The target is a thioredoxin domain-containing protein, or one domain of it. Proteins with this fold typically carry a Cys-x-x-Cys motif that takes part in thiol-disulfide exchange.

Target sequence: MIYLFGADWCANCKLVKPMLANVDYKYIDVDSDEGIALTAKYAIRGLPTMINVETTDRFTGVPKNVAELKQKMGI

The site surrounds that motif, here Cys10 to Cys13. Its greasy surface comes from Trp9, Cys10, Val30, Ile36, Ile44 and Leu47, with the smaller Thr39, Ala40 and Ala43 nearby. Asp8, Asp29, Asp31 and Asp33 supply negative charge, while Lys14, Lys41 and Arg45 supply positive charge.

The binder is an antibody Fv with a heavy and a light chain, each numbered sequentially from its first residue.

Starting design: VH: QVQLVQSGAEVKKPGASVKVSCKASGYNTDYAVFSWVRQAPGQGIEWMGWIKLSKGKTNYAQKVQGRVTMTTDRSTSTAYMDLRSLRSDDTAVYYCARSYLFEVGGKFYLTAFDVWGQGTTVTVSS VL: DVVMTQSPLSLPVTLGQPASISCRSSQSQLFSDGSITVNWFQQRPGQSPRRLIYKESYRSSGVPDRFSGSGSGTDFTLKISRVEAEDVGFYYCMQSFRSPATFGGGTKVEIK

Predicted structure:
């Protein structure tokens, strides 16, 4: 399971969503109450941030391509 | 449960200083950011600045620049706001609020304000 | 600085009737799409502020659905569909996207 931390005001977050088209992920809105709690739990400082909650692999920013995304996230 | 607990009320004379504390509990505070605001009697809310718990880095509102110092104690998850050279118009309730600071493309965005301390009344009178 | 202007300053309402509070920002361009995001806070008598609405229209956890927010550009609105006695207090809009964070002047809601 991949968590994608983002925000509506985060333009780079929109670039990452198409790269996850064939990946099961949960979008975490950092402005929501759930997103605030998860931001604290996972120590999120930059957006977008992806975390594989099973392997702890993480990546902040926009990957170069889908291949880099999959390698960095262990998928 | 997430809580911000502030120090008690203060009565001060003009020219003195006041130091208000804000202790956080119930969440991971490693990257905690605390905003400080104040509310004068019958007035709106004024933002004074923020401080990062882990590094002590600050950003002060221009209106209080030079008179305010914010500090932290990481071991107790506590933020402090010290306001010097008090004037009667500094009479207010002072609040701390949970904030987060996110970096996107080299810019920083202050968010949350979802949990507030109970407030600390500071009265400045001669 | 982004100035947040609220109206009215005082809003006497009848129990069970709707209430509407306006907030206008002095600037609309805070990020690439040209929008400001606005939060709304409730301050009951003798209490600290409580976040009601974030990002203009999303209710915070535990906030009754009689509270709703809307708006875009520079004009934002908080509505209470049917005012209850517990809704008495002050309401503030706020932006923190542009430093310094700034609040509206507040609107006092009271039962007439």
């Amino acid at each position: 399971m991949i968590y994608l931390f983002g925000a509506d005001w985060c333009a780079n977050c929109k670039l990452v969503k198409p790269m996850l088209a064939n990946v099961d992920y949960k979008y975490i809105d950092v402005d929501s109450d759930e997103g605030i709690a998860l931001t604290a739990k996972y120590a999120i400082r930059g957006l977008p941030t992806m975390i594989n909650v099973e392997t702890t692999d993480r990546f902040t920013g926009v990957p170069k391509n889908v291949a880099e995304l999959k390698q960095k996230m262990g998928i | 449960q997430v809580q911000l607990v502030q120090s008690g009320a203060e009565v001060k004379k003009p020219g003195a200083s006041v130091k208000v504390s804000c202790k956080a509990s119930g969440y991971n505070t490693d990257y905690a950011v605390f905003s400080w605001v104040r509310q004068a009697p019958g007035q709106g809310i004024e933002w004074m600045g923020w401080i990062k718990l882990s590094k002590g880095k600050t950003n002060y509102a221009q209106k209080v620049q030079g008179r305010v110092t914010m500090t932290t104690d990481r071991s107790t998850s506590t933020a402090y706001m010290d306001l010097r050279s008090l004037r009667s118009d500094d009479t207010a309730v002072y609040y701390c609020a949970r904030s987060y600071l996110f970096e996107v493309g080299g810019k920083f965005y202050l968010t949350a304000f979802d949990v507030w301390g109970q407030g600390t009344t500071v009265t400045v009178s001669s | 600085d982004v100035v947040m202007t609220q109206s009215p300053l005082s809003l006497p309402v009848t129990l069970g009737q709707p209430a509407s509070i306006s907030c206008r920002s002095s600037q609309s361009q805070l990020f690439s799409d040209g929008s400001i995001t606005v939060n709304w806070f409730q301050q009951r008598p003798g209490q600290s502020p409580r976040r009601l609405i974030y990002k203009e229209s999303y209710r915070s956890s535990g906030v009754p659905d009689r509270f709703s927010g809307s708006g875009s550009g520079t004009d934002f609105t908080l509505k209470i569909s049917r005012v209850e006695a517990e809704d008495v207090g002050f309401y503030y809009c706020m932006q923190s996207f542009r430093s310094p964070a700034t609040f509206g002047g507040g609107t006092k809601v009271e039962i007439k």

Every structure and binding outcome described here is a product of computation, not of laboratory measurement. The starting design is the first current lead. Each mutant is built on the current lead and compared with it, and replaces it only when predicted to bind better.

### Trial 1: heavy Phe102 and light Ser60

This mutant has isoleucine in place of heavy Phe102 and isoleucine in place of light Ser60. Phe102, in CDR-H3, lies against target Trp9, Val30, Thr39, Ile44 and Leu47. Ser60, in CDR-L2, only grazes target Asp33. The mutant is predicted to bind worse, so the starting design remains the current lead. Its modelled pose is too uncertain to yield contacts. One possible reason is that isoleucine, branched right beside the backbone, has a stiff shape that suits the greasy patch poorly.

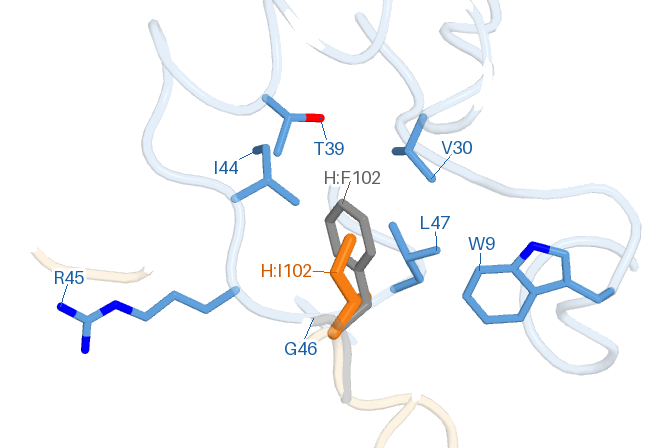
Heavy Phe102 (gray) and the isoleucine replacing it (orange), with target Trp9, Val30, Thr39, Ile44, Arg45, Gly46 and Leu47 in blue. Dashes in these pictures mark polar contacts in a single prediction; the description keeps to bonds found in a majority of the models.

### Trial 2: heavy Tyr109 and light Tyr54

The mutations are histidine in place of heavy Tyr109 and serine in place of light Tyr54. Tyr109, in CDR-H3, rests against target Trp9; Tyr54, a framework residue, covers target Asp31 and Ser32. This mutant is expected to be a far weaker binder, and the current lead stands. No trustworthy pose shows where the new side chains go. Both are smaller than tyrosine, so lost contact area is a likely contributor.

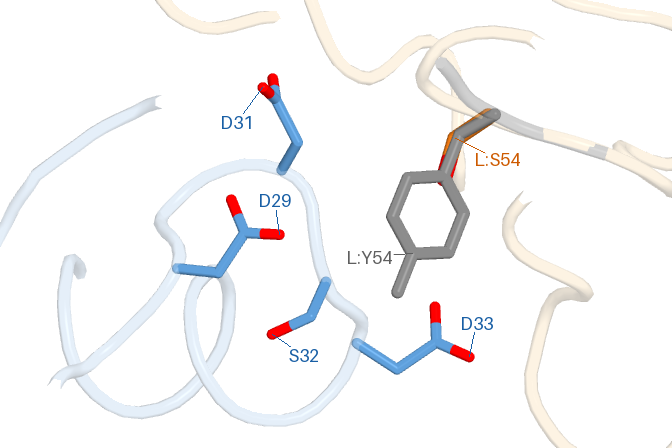
Serine in place of light Tyr54, laid onto the earlier design's pose, near target Asp29, Asp31, Ser32 and Asp33.

### Trial 3: heavy Glu103 and light Ser60

Here aspartate stands in place of heavy Glu103 and alanine in place of light Ser60. Glu103, in CDR-H3, forms backbone-to-backbone hydrogen bonds with target Arg45 and Leu47, while Ser60 skims target Asp33. The mutant is a better predicted binder and becomes the current lead with both mutations. Asp103 keeps the backbone bonds, Ala60 still skims Asp33, and heavy Tyr27 newly meets target Ala40. With so little change in contacts, the model does not show which mutation helps, or why.

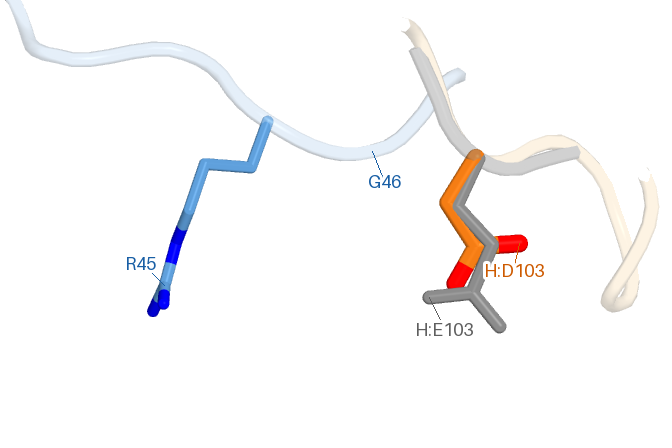
Aspartate in place of heavy Glu103, beside target Arg45 and Gly46.

### Trial 4: heavy Phe102, light Ser32 and light Phe97

Three mutations come together: leucine in place of heavy Phe102, asparagine in place of light Ser32, and leucine in place of light Phe97. Phe102 still sits on the greasy patch, and Phe97, in CDR-L3, lies against target Trp9. Ser32, in CDR-L1, has no steady target contact. By the score this mutant is far superior, and all three mutations enter the current lead.

Leu102 now touches target Val30, Ile44, Arg45 and Leu47, and Leu97 stays on Trp9; Asn32 has no steady contact. Elsewhere, heavy Thr111 reaches Trp9, light Asp33 forms a salt bridge with target Lys14, and the side chain of light Ser35 hydrogen-bonds to the backbone of target Asp8. The new polar contacts probably help, but credit cannot be divided among the three mutations.

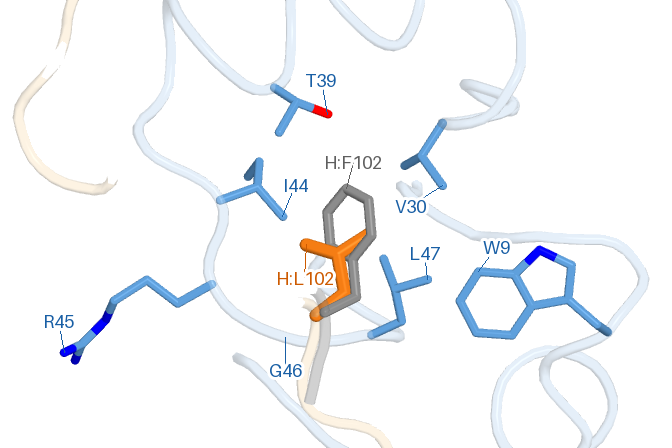
Leucine in place of heavy Phe102, with target Trp9, Val30, Thr39, Ile44, Arg45, Gly46 and Leu47.

### Trial 5: heavy Asp103 and light Tyr54

The next mutant carries tyrosine in place of heavy Asp103 and asparagine in place of light Tyr54. Asp103 holds target Arg45 and Leu47 through its backbone, and Tyr54 covers target Asp31 and Ser32. The combination is computed to be strongly unfavorable, leaving the current lead unchanged. Tyr103 keeps the backbone bonds, but Asn54 reaches only Asp31. Light Tyr58 gains a hydrogen bond to target Asp29, while heavy Tyr27 and Asn28 lose their contacts with Ala40, and heavy Tyr100 leaves Thr39. The much larger side chain at 103 may be what disturbs the heavy chain's fit.

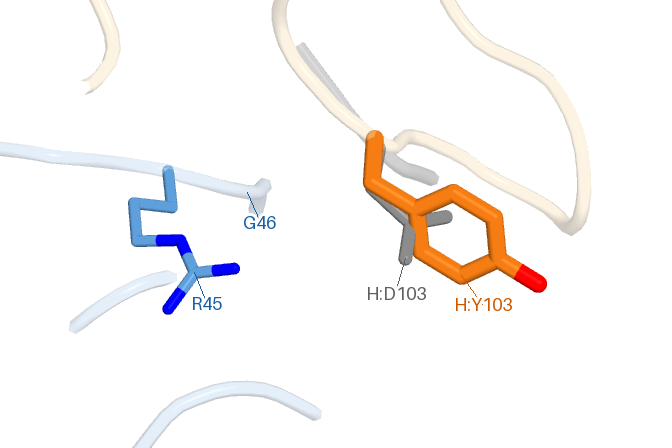
Tyrosine in place of heavy Asp103, beside target Arg45 and Gly46.

### Trial 6: heavy Tyr31 and heavy Arg98

This mutant has leucine in place of heavy Tyr31 and serine in place of heavy Arg98. Tyr31, in CDR-H1, lies on target Ala43 and Arg45; Arg98, in CDR-H3, lightly brushes Ile36 and Ala40. It is predicted to bind far worse, and neither mutation is kept. The model cannot place the mutant reliably. Leucine lacks tyrosine's ring and hydroxyl group, which may make it a poorer partner for Arg45.

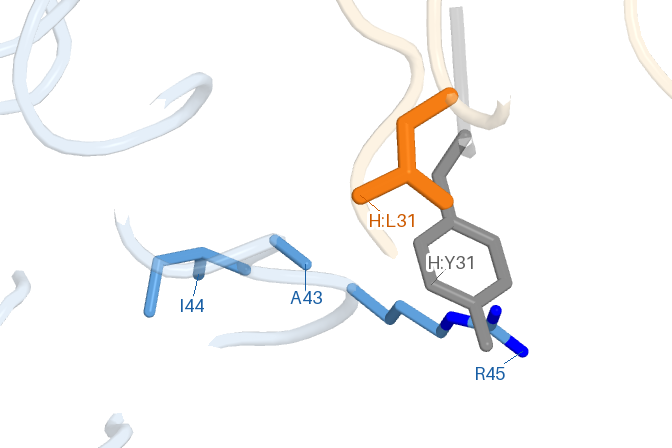
Leucine in place of heavy Tyr31, near target Ala43, Ile44 and Arg45.

### Trial 7: heavy Arg98, Tyr100 and Val104

All three mutations fall in CDR-H3: proline in place of heavy Arg98, arginine in place of heavy Tyr100, and leucine in place of heavy Val104. Arg98 makes only slight contact with target Ile36 and Ala40, Tyr100 rests on Thr39 and Ala40, and Val104 meets Trp9, Cys10 and Leu47. The mutant is a much poorer predicted binder, and the current lead is retained. Its pose is unresolved. Arginine at 100 brings a charge to a mostly uncharged surface, which is one plausible cost.

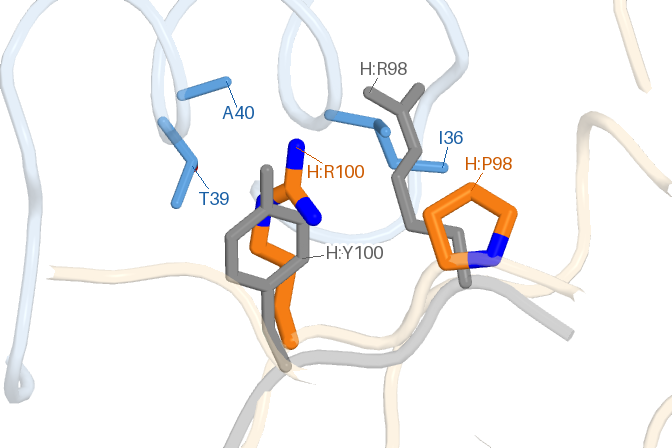
Arginine in place of heavy Tyr100 and proline in place of heavy Arg98, with target Ile36, Thr39 and Ala40.

### Trial 8: heavy Asn28 and heavy Tyr109

Now tyrosine is in place of heavy Asn28 and glycine in place of heavy Tyr109. The Asn28 side chain, in CDR-H1, hydrogen-bonds to the backbone of target Ala40, and Tyr109 lies against Trp9. This mutant is far inferior by the score, so the current lead continues. No contacts can be read with confidence. Glycine has no side chain to offer Trp9, a probable part of the loss.

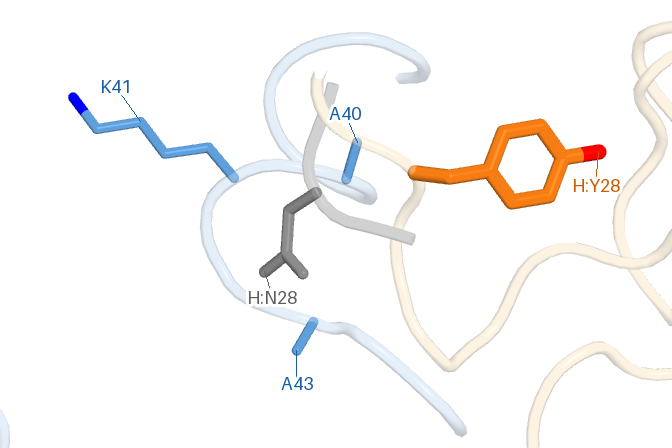
Tyrosine in place of heavy Asn28, laid onto the earlier design's pose, near target Ala40, Lys41 and Ala43.

### Trial 9: heavy Leu102 and heavy Tyr109

The mutations are isoleucine in place of heavy Leu102 and asparagine in place of heavy Tyr109. Leu102 touches target Val30, Ile44, Arg45 and Leu47; Tyr109 covers Trp9. The pair is expected to make a far weaker binder and is set aside. Again the modelled pose is too unsure to interpret. Asparagine is smaller and more polar than tyrosine and has no ring, so it is probably a worse neighbor for Trp9.

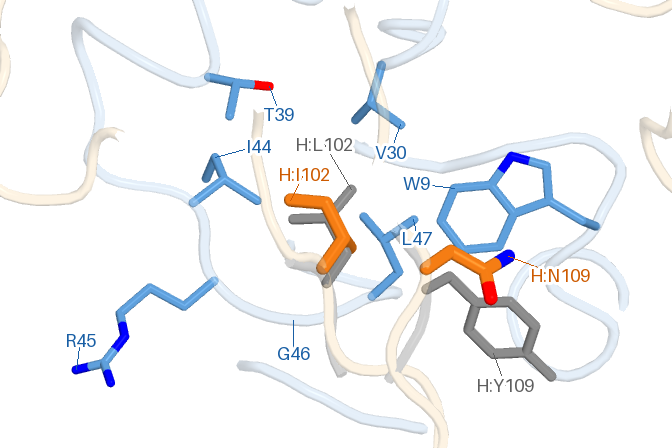
Isoleucine in place of heavy Leu102 and asparagine in place of heavy Tyr109, with target Trp9, Val30, Thr39, Ile44, Arg45, Gly46 and Leu47.

### Trial 10: heavy Tyr31, light Asp33 and light Tyr54

This mutant combines tryptophan in place of heavy Tyr31, arginine in place of light Asp33, and arginine in place of light Tyr54. Tyr31 lies on target Ala43 and Arg45, light Asp33 forms a salt bridge with target Lys14, and Tyr54 covers target Asp31 and Ser32. Its predicted binding is far worse, and the current lead holds.

Trp31 keeps both contacts, and Arg54 gains a salt bridge with target Asp31 but leaves Ser32. Arg33 makes no steady contact, and heavy Asn28, Tyr100 and Thr111 lose contacts with Ala40, Thr39 and Trp9. Swapping a negative charge for a positive one opposite Lys14 is a likely penalty.

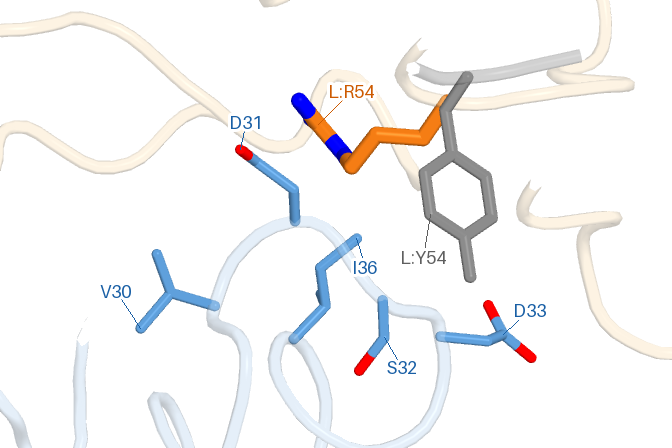
Arginine in place of light Tyr54, near target Val30, Asp31, Ser32, Asp33 and Ile36.

### Trial 11: heavy Tyr31 and light Ala60

Phenylalanine is in place of heavy Tyr31 and histidine in place of light Ala60. Tyr31 rests on target Ala43 and Arg45, while Ala60 sits at the margin of target Asp33. The mutant is computed to be unfavorable, and the current lead remains. Phe31 preserves both contacts, and His60 gains a hydrogen bond to Asp33. Heavy Tyr27 loses Ala40, whereas heavy Asp114 no longer sits close to the like-charged Asp33. These mixed changes do not clearly explain the result.

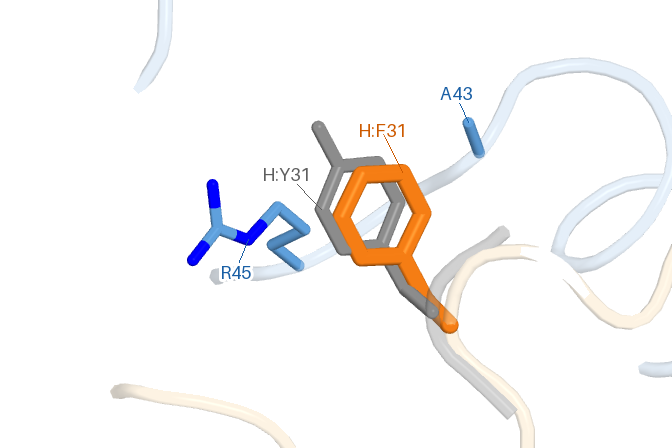
Phenylalanine in place of heavy Tyr31, with target Ala43 and Arg45.

### Trial 12: heavy Ser54 and heavy Tyr100

Tyrosine in place of heavy Ser54 is joined by phenylalanine in place of heavy Tyr100. Ser54, in CDR-H2, has no steady target contact; Tyr100 rests on target Thr39 and Ala40. The mutant is expected to be a stronger binder, and both mutations pass into the current lead. Phe100 now reaches Ile36 as well as Thr39 and Ala40, and Tyr54 just meets Arg45. Heavy Asn28 also hydrogen-bonds to the backbone of Lys41, and heavy Asp114 is no longer close to target Asp33. The less polar Phe100 may suit Ile36 better, though Tyr54 could contribute.

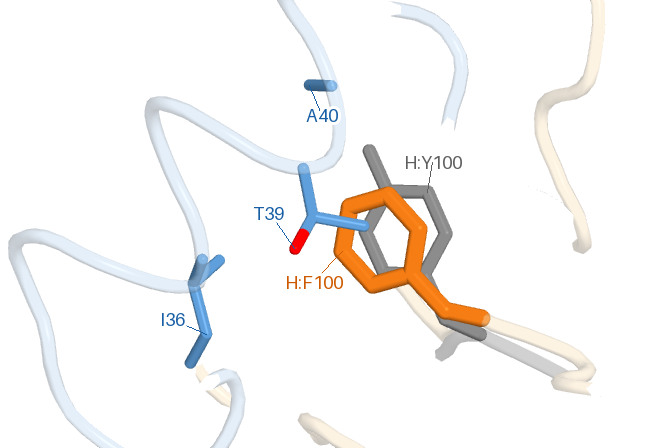
Phenylalanine in place of heavy Tyr100, with target Ile36, Thr39 and Ala40.

### Trial 13: heavy Asn28, Tyr54 and Thr111

The mutations are isoleucine in place of heavy Asn28, aspartate in place of heavy Tyr54, and histidine in place of heavy Thr111. The Asn28 side chain hydrogen-bonds to the backbone of target Ala40 and Lys41, Tyr54 is just within reach of Arg45, and Thr111, in CDR-H3, touches Trp9. By the score the mutant is far inferior, and none of the three is adopted.

Ile28 and Asp54 have no steady contact, and His111 touches Val30 instead of Trp9. Heavy Thr29 gains Ala40 and Tyr31 a hydrogen bond to Arg45, but Phe100 loses Ile36. Isoleucine cannot form the side-chain hydrogen bonds of Asn28, which probably counts against it.

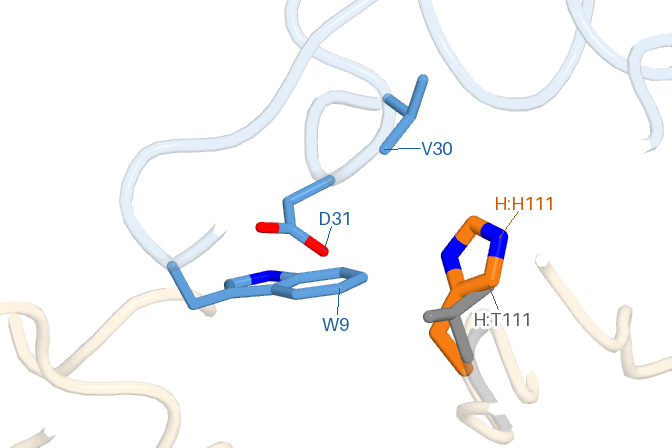
Histidine in place of heavy Thr111, near target Trp9, Val30 and Asp31.

### Trial 14: light Tyr54 and light Ala60

Both mutations are in the light chain: lysine in place of Tyr54 and valine in place of Ala60. Tyr54 covers target Asp31 and Ser32, and Ala60 lies just beside target Asp33. The mutant is a poorer predicted binder, so the current lead stays. Lys54 forms a salt bridge with Asp31 but leaves Ser32, and Val60 still only skims Asp33. Light Tyr58 gains Asp29 and Ser32, while heavy Ala112 loses Ile36 and light Asp33 sits less snugly on Lys14. The new charge pair seemingly does not repay what the tyrosine ring provides.

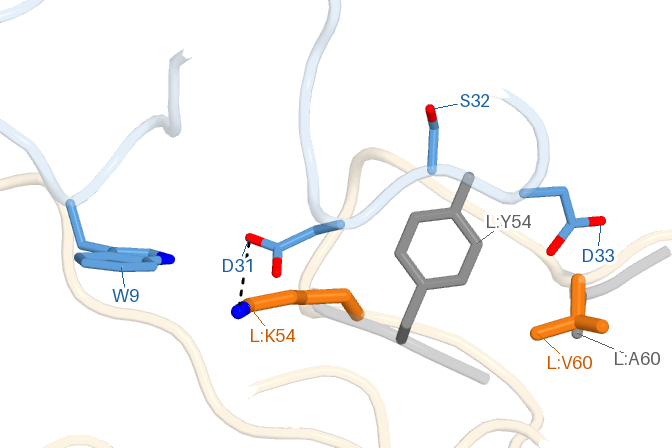
Lysine in place of light Tyr54 and valine in place of light Ala60, with target Trp9, Asp31, Ser32 and Asp33.

### Trial 15: heavy Leu101 and light Leu97

Here tyrosine is in place of heavy Leu101 and phenylalanine in place of light Leu97, the latter restoring the starting residue. Leu101, in CDR-H3, has marginal contact with target Arg45, and Leu97 lies on Trp9. The mutant is predicted to bind worse and is not carried forward. Tyr101 and Phe97 keep their predecessors' contacts, and light Ser35 even gains Trp9. The contacts therefore leave the result unexplained.

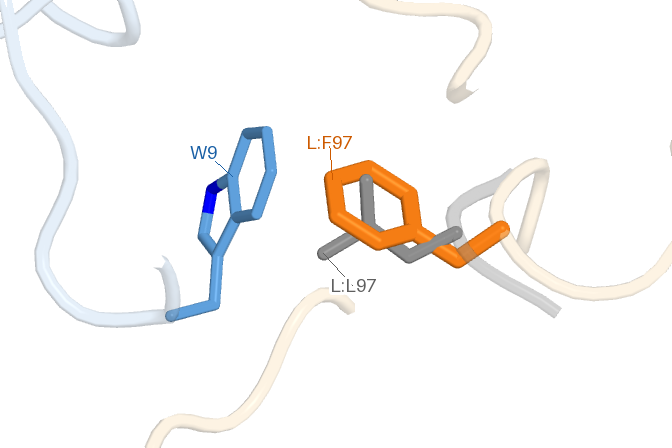
Phenylalanine in place of light Leu97, against target Trp9.

### Trial 16: heavy Asn28 and heavy Tyr31

This CDR-H1 mutant has tyrosine in place of heavy Asn28 and glutamine in place of heavy Tyr31. The Asn28 side chain bonds to the backbone of target Ala40 and Lys41, and Tyr31 rests on Ala43 and Arg45. It is expected to be a weaker binder, and the current lead is unchanged. Tyr28 has no steady contact, while Gln31 keeps both of its neighbors. Heavy Thr29 gains Ala40, and Leu102 loses Arg45. The missing Asn28 hydrogen bonds are a reasonable suspect.

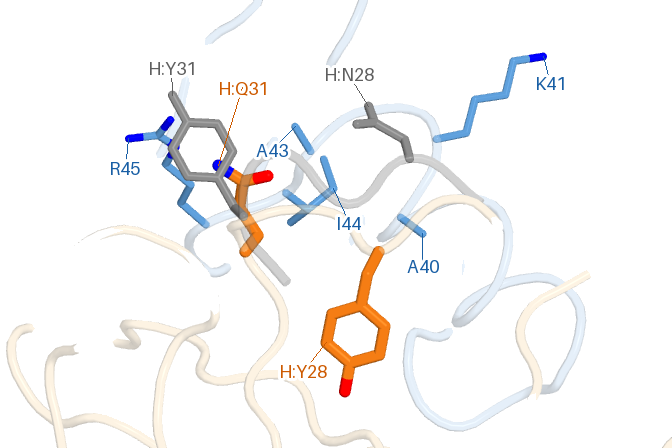
Glutamine in place of heavy Tyr31 and tyrosine in place of heavy Asn28, with target Ala40, Lys41, Ala43, Ile44 and Arg45.

### Trial 17: light Asp33 and light Tyr54

Glycine is in place of light Asp33 and aspartate in place of light Tyr54. Light Asp33 forms a salt bridge with target Lys14, and Tyr54 covers target Asp31 and Ser32. The mutant is computed to be highly unfavorable, and the current lead is kept. Neither new residue has a steady contact, though light Tyr58 gains Ser32. Losing the charge opposite Lys14 is a likely cost.

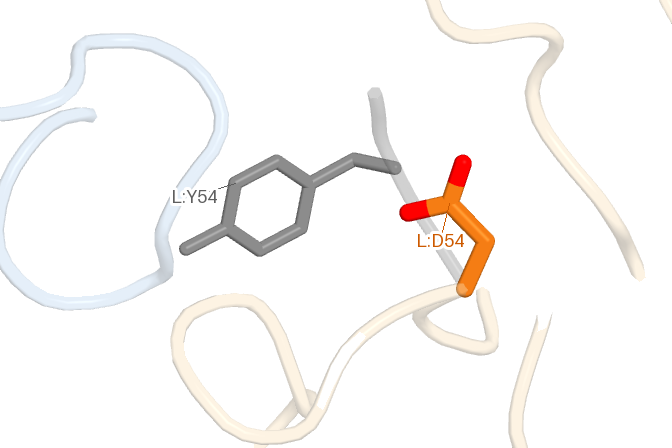
Aspartate in place of light Tyr54, with the old binder laid onto the new pose and no target residue close enough to be drawn.

### The final design

The overall best is the lead set in trial 12. It differs from the start by heavy Tyr54, Phe100, Leu102 and Asp103 and light Asn32, Ala60 and Leu97, and is predicted to bind far better.

Final design: VH: QVQLVQSGAEVKKPGASVKVSCKASGYNTDYAVFSWVRQAPGQGIEWMGWIKLYKGKTNYAQKVQGRVTMTTDRSTSTAYMDLRSLRSDDTAVYYCARSFLLDVGGKFYLTAFDVWGQGTTVTVSS VL: DVVMTQSPLSLPVTLGQPASISCRSSQSQLFNDGSITVNWFQQRPGQSPRRLIYKESYRASGVPDRFSGSGSGTDFTLKISRVEAEDVGFYYCMQSLRSPATFGGGTKVEIK

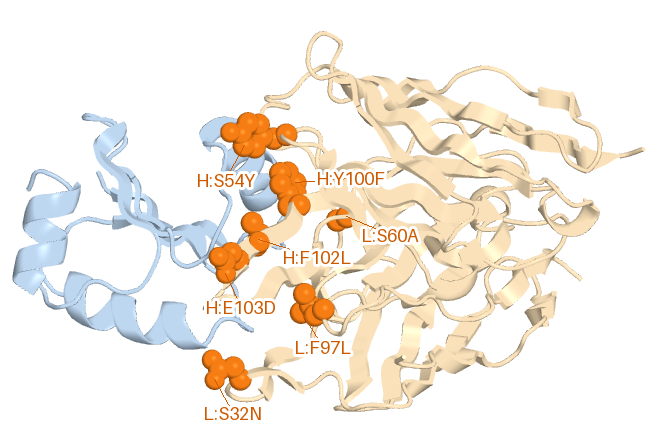
The whole final complex, target pale blue and binder pale orange, with the side chains that differ from the start as orange spheres.

### What this target wants from a binder

The predictions favor a heavy chain that fills the greasy surface with well-shaped, mostly uncharged side chains. Leucine at heavy 102 serves Val30, Ile44 and Leu47, and both mutants with isoleucine there fare worse. Phenylalanine at 100 suits Ile36, Thr39 and Ala40. Tyrosine at 109 is worth keeping against Trp9, since histidine, glycine and asparagine all appear in much poorer mutants. Aspartate at 103 accompanies the backbone bonds to Arg45 and Leu47, and bulk there is best avoided.

At the edges, polar groups matter. Asparagine at heavy 28 reaches the backbone of Ala40 and Lys41, and tyrosine at heavy 31 sits on Ala43 and Arg45; no replacement tried at either position accompanies a gain. In the light chain, aspartate at 33 answers Lys14, leucine at 97 meets Trp9, and a small alanine at 60 is preferred beside Asp33. Tyrosine at 54 outlasts every substitute, including lysine and arginine, which do pair with Asp31.

These lessons keep some doubt, because every mutant combines at least two mutations and none isolates a single one.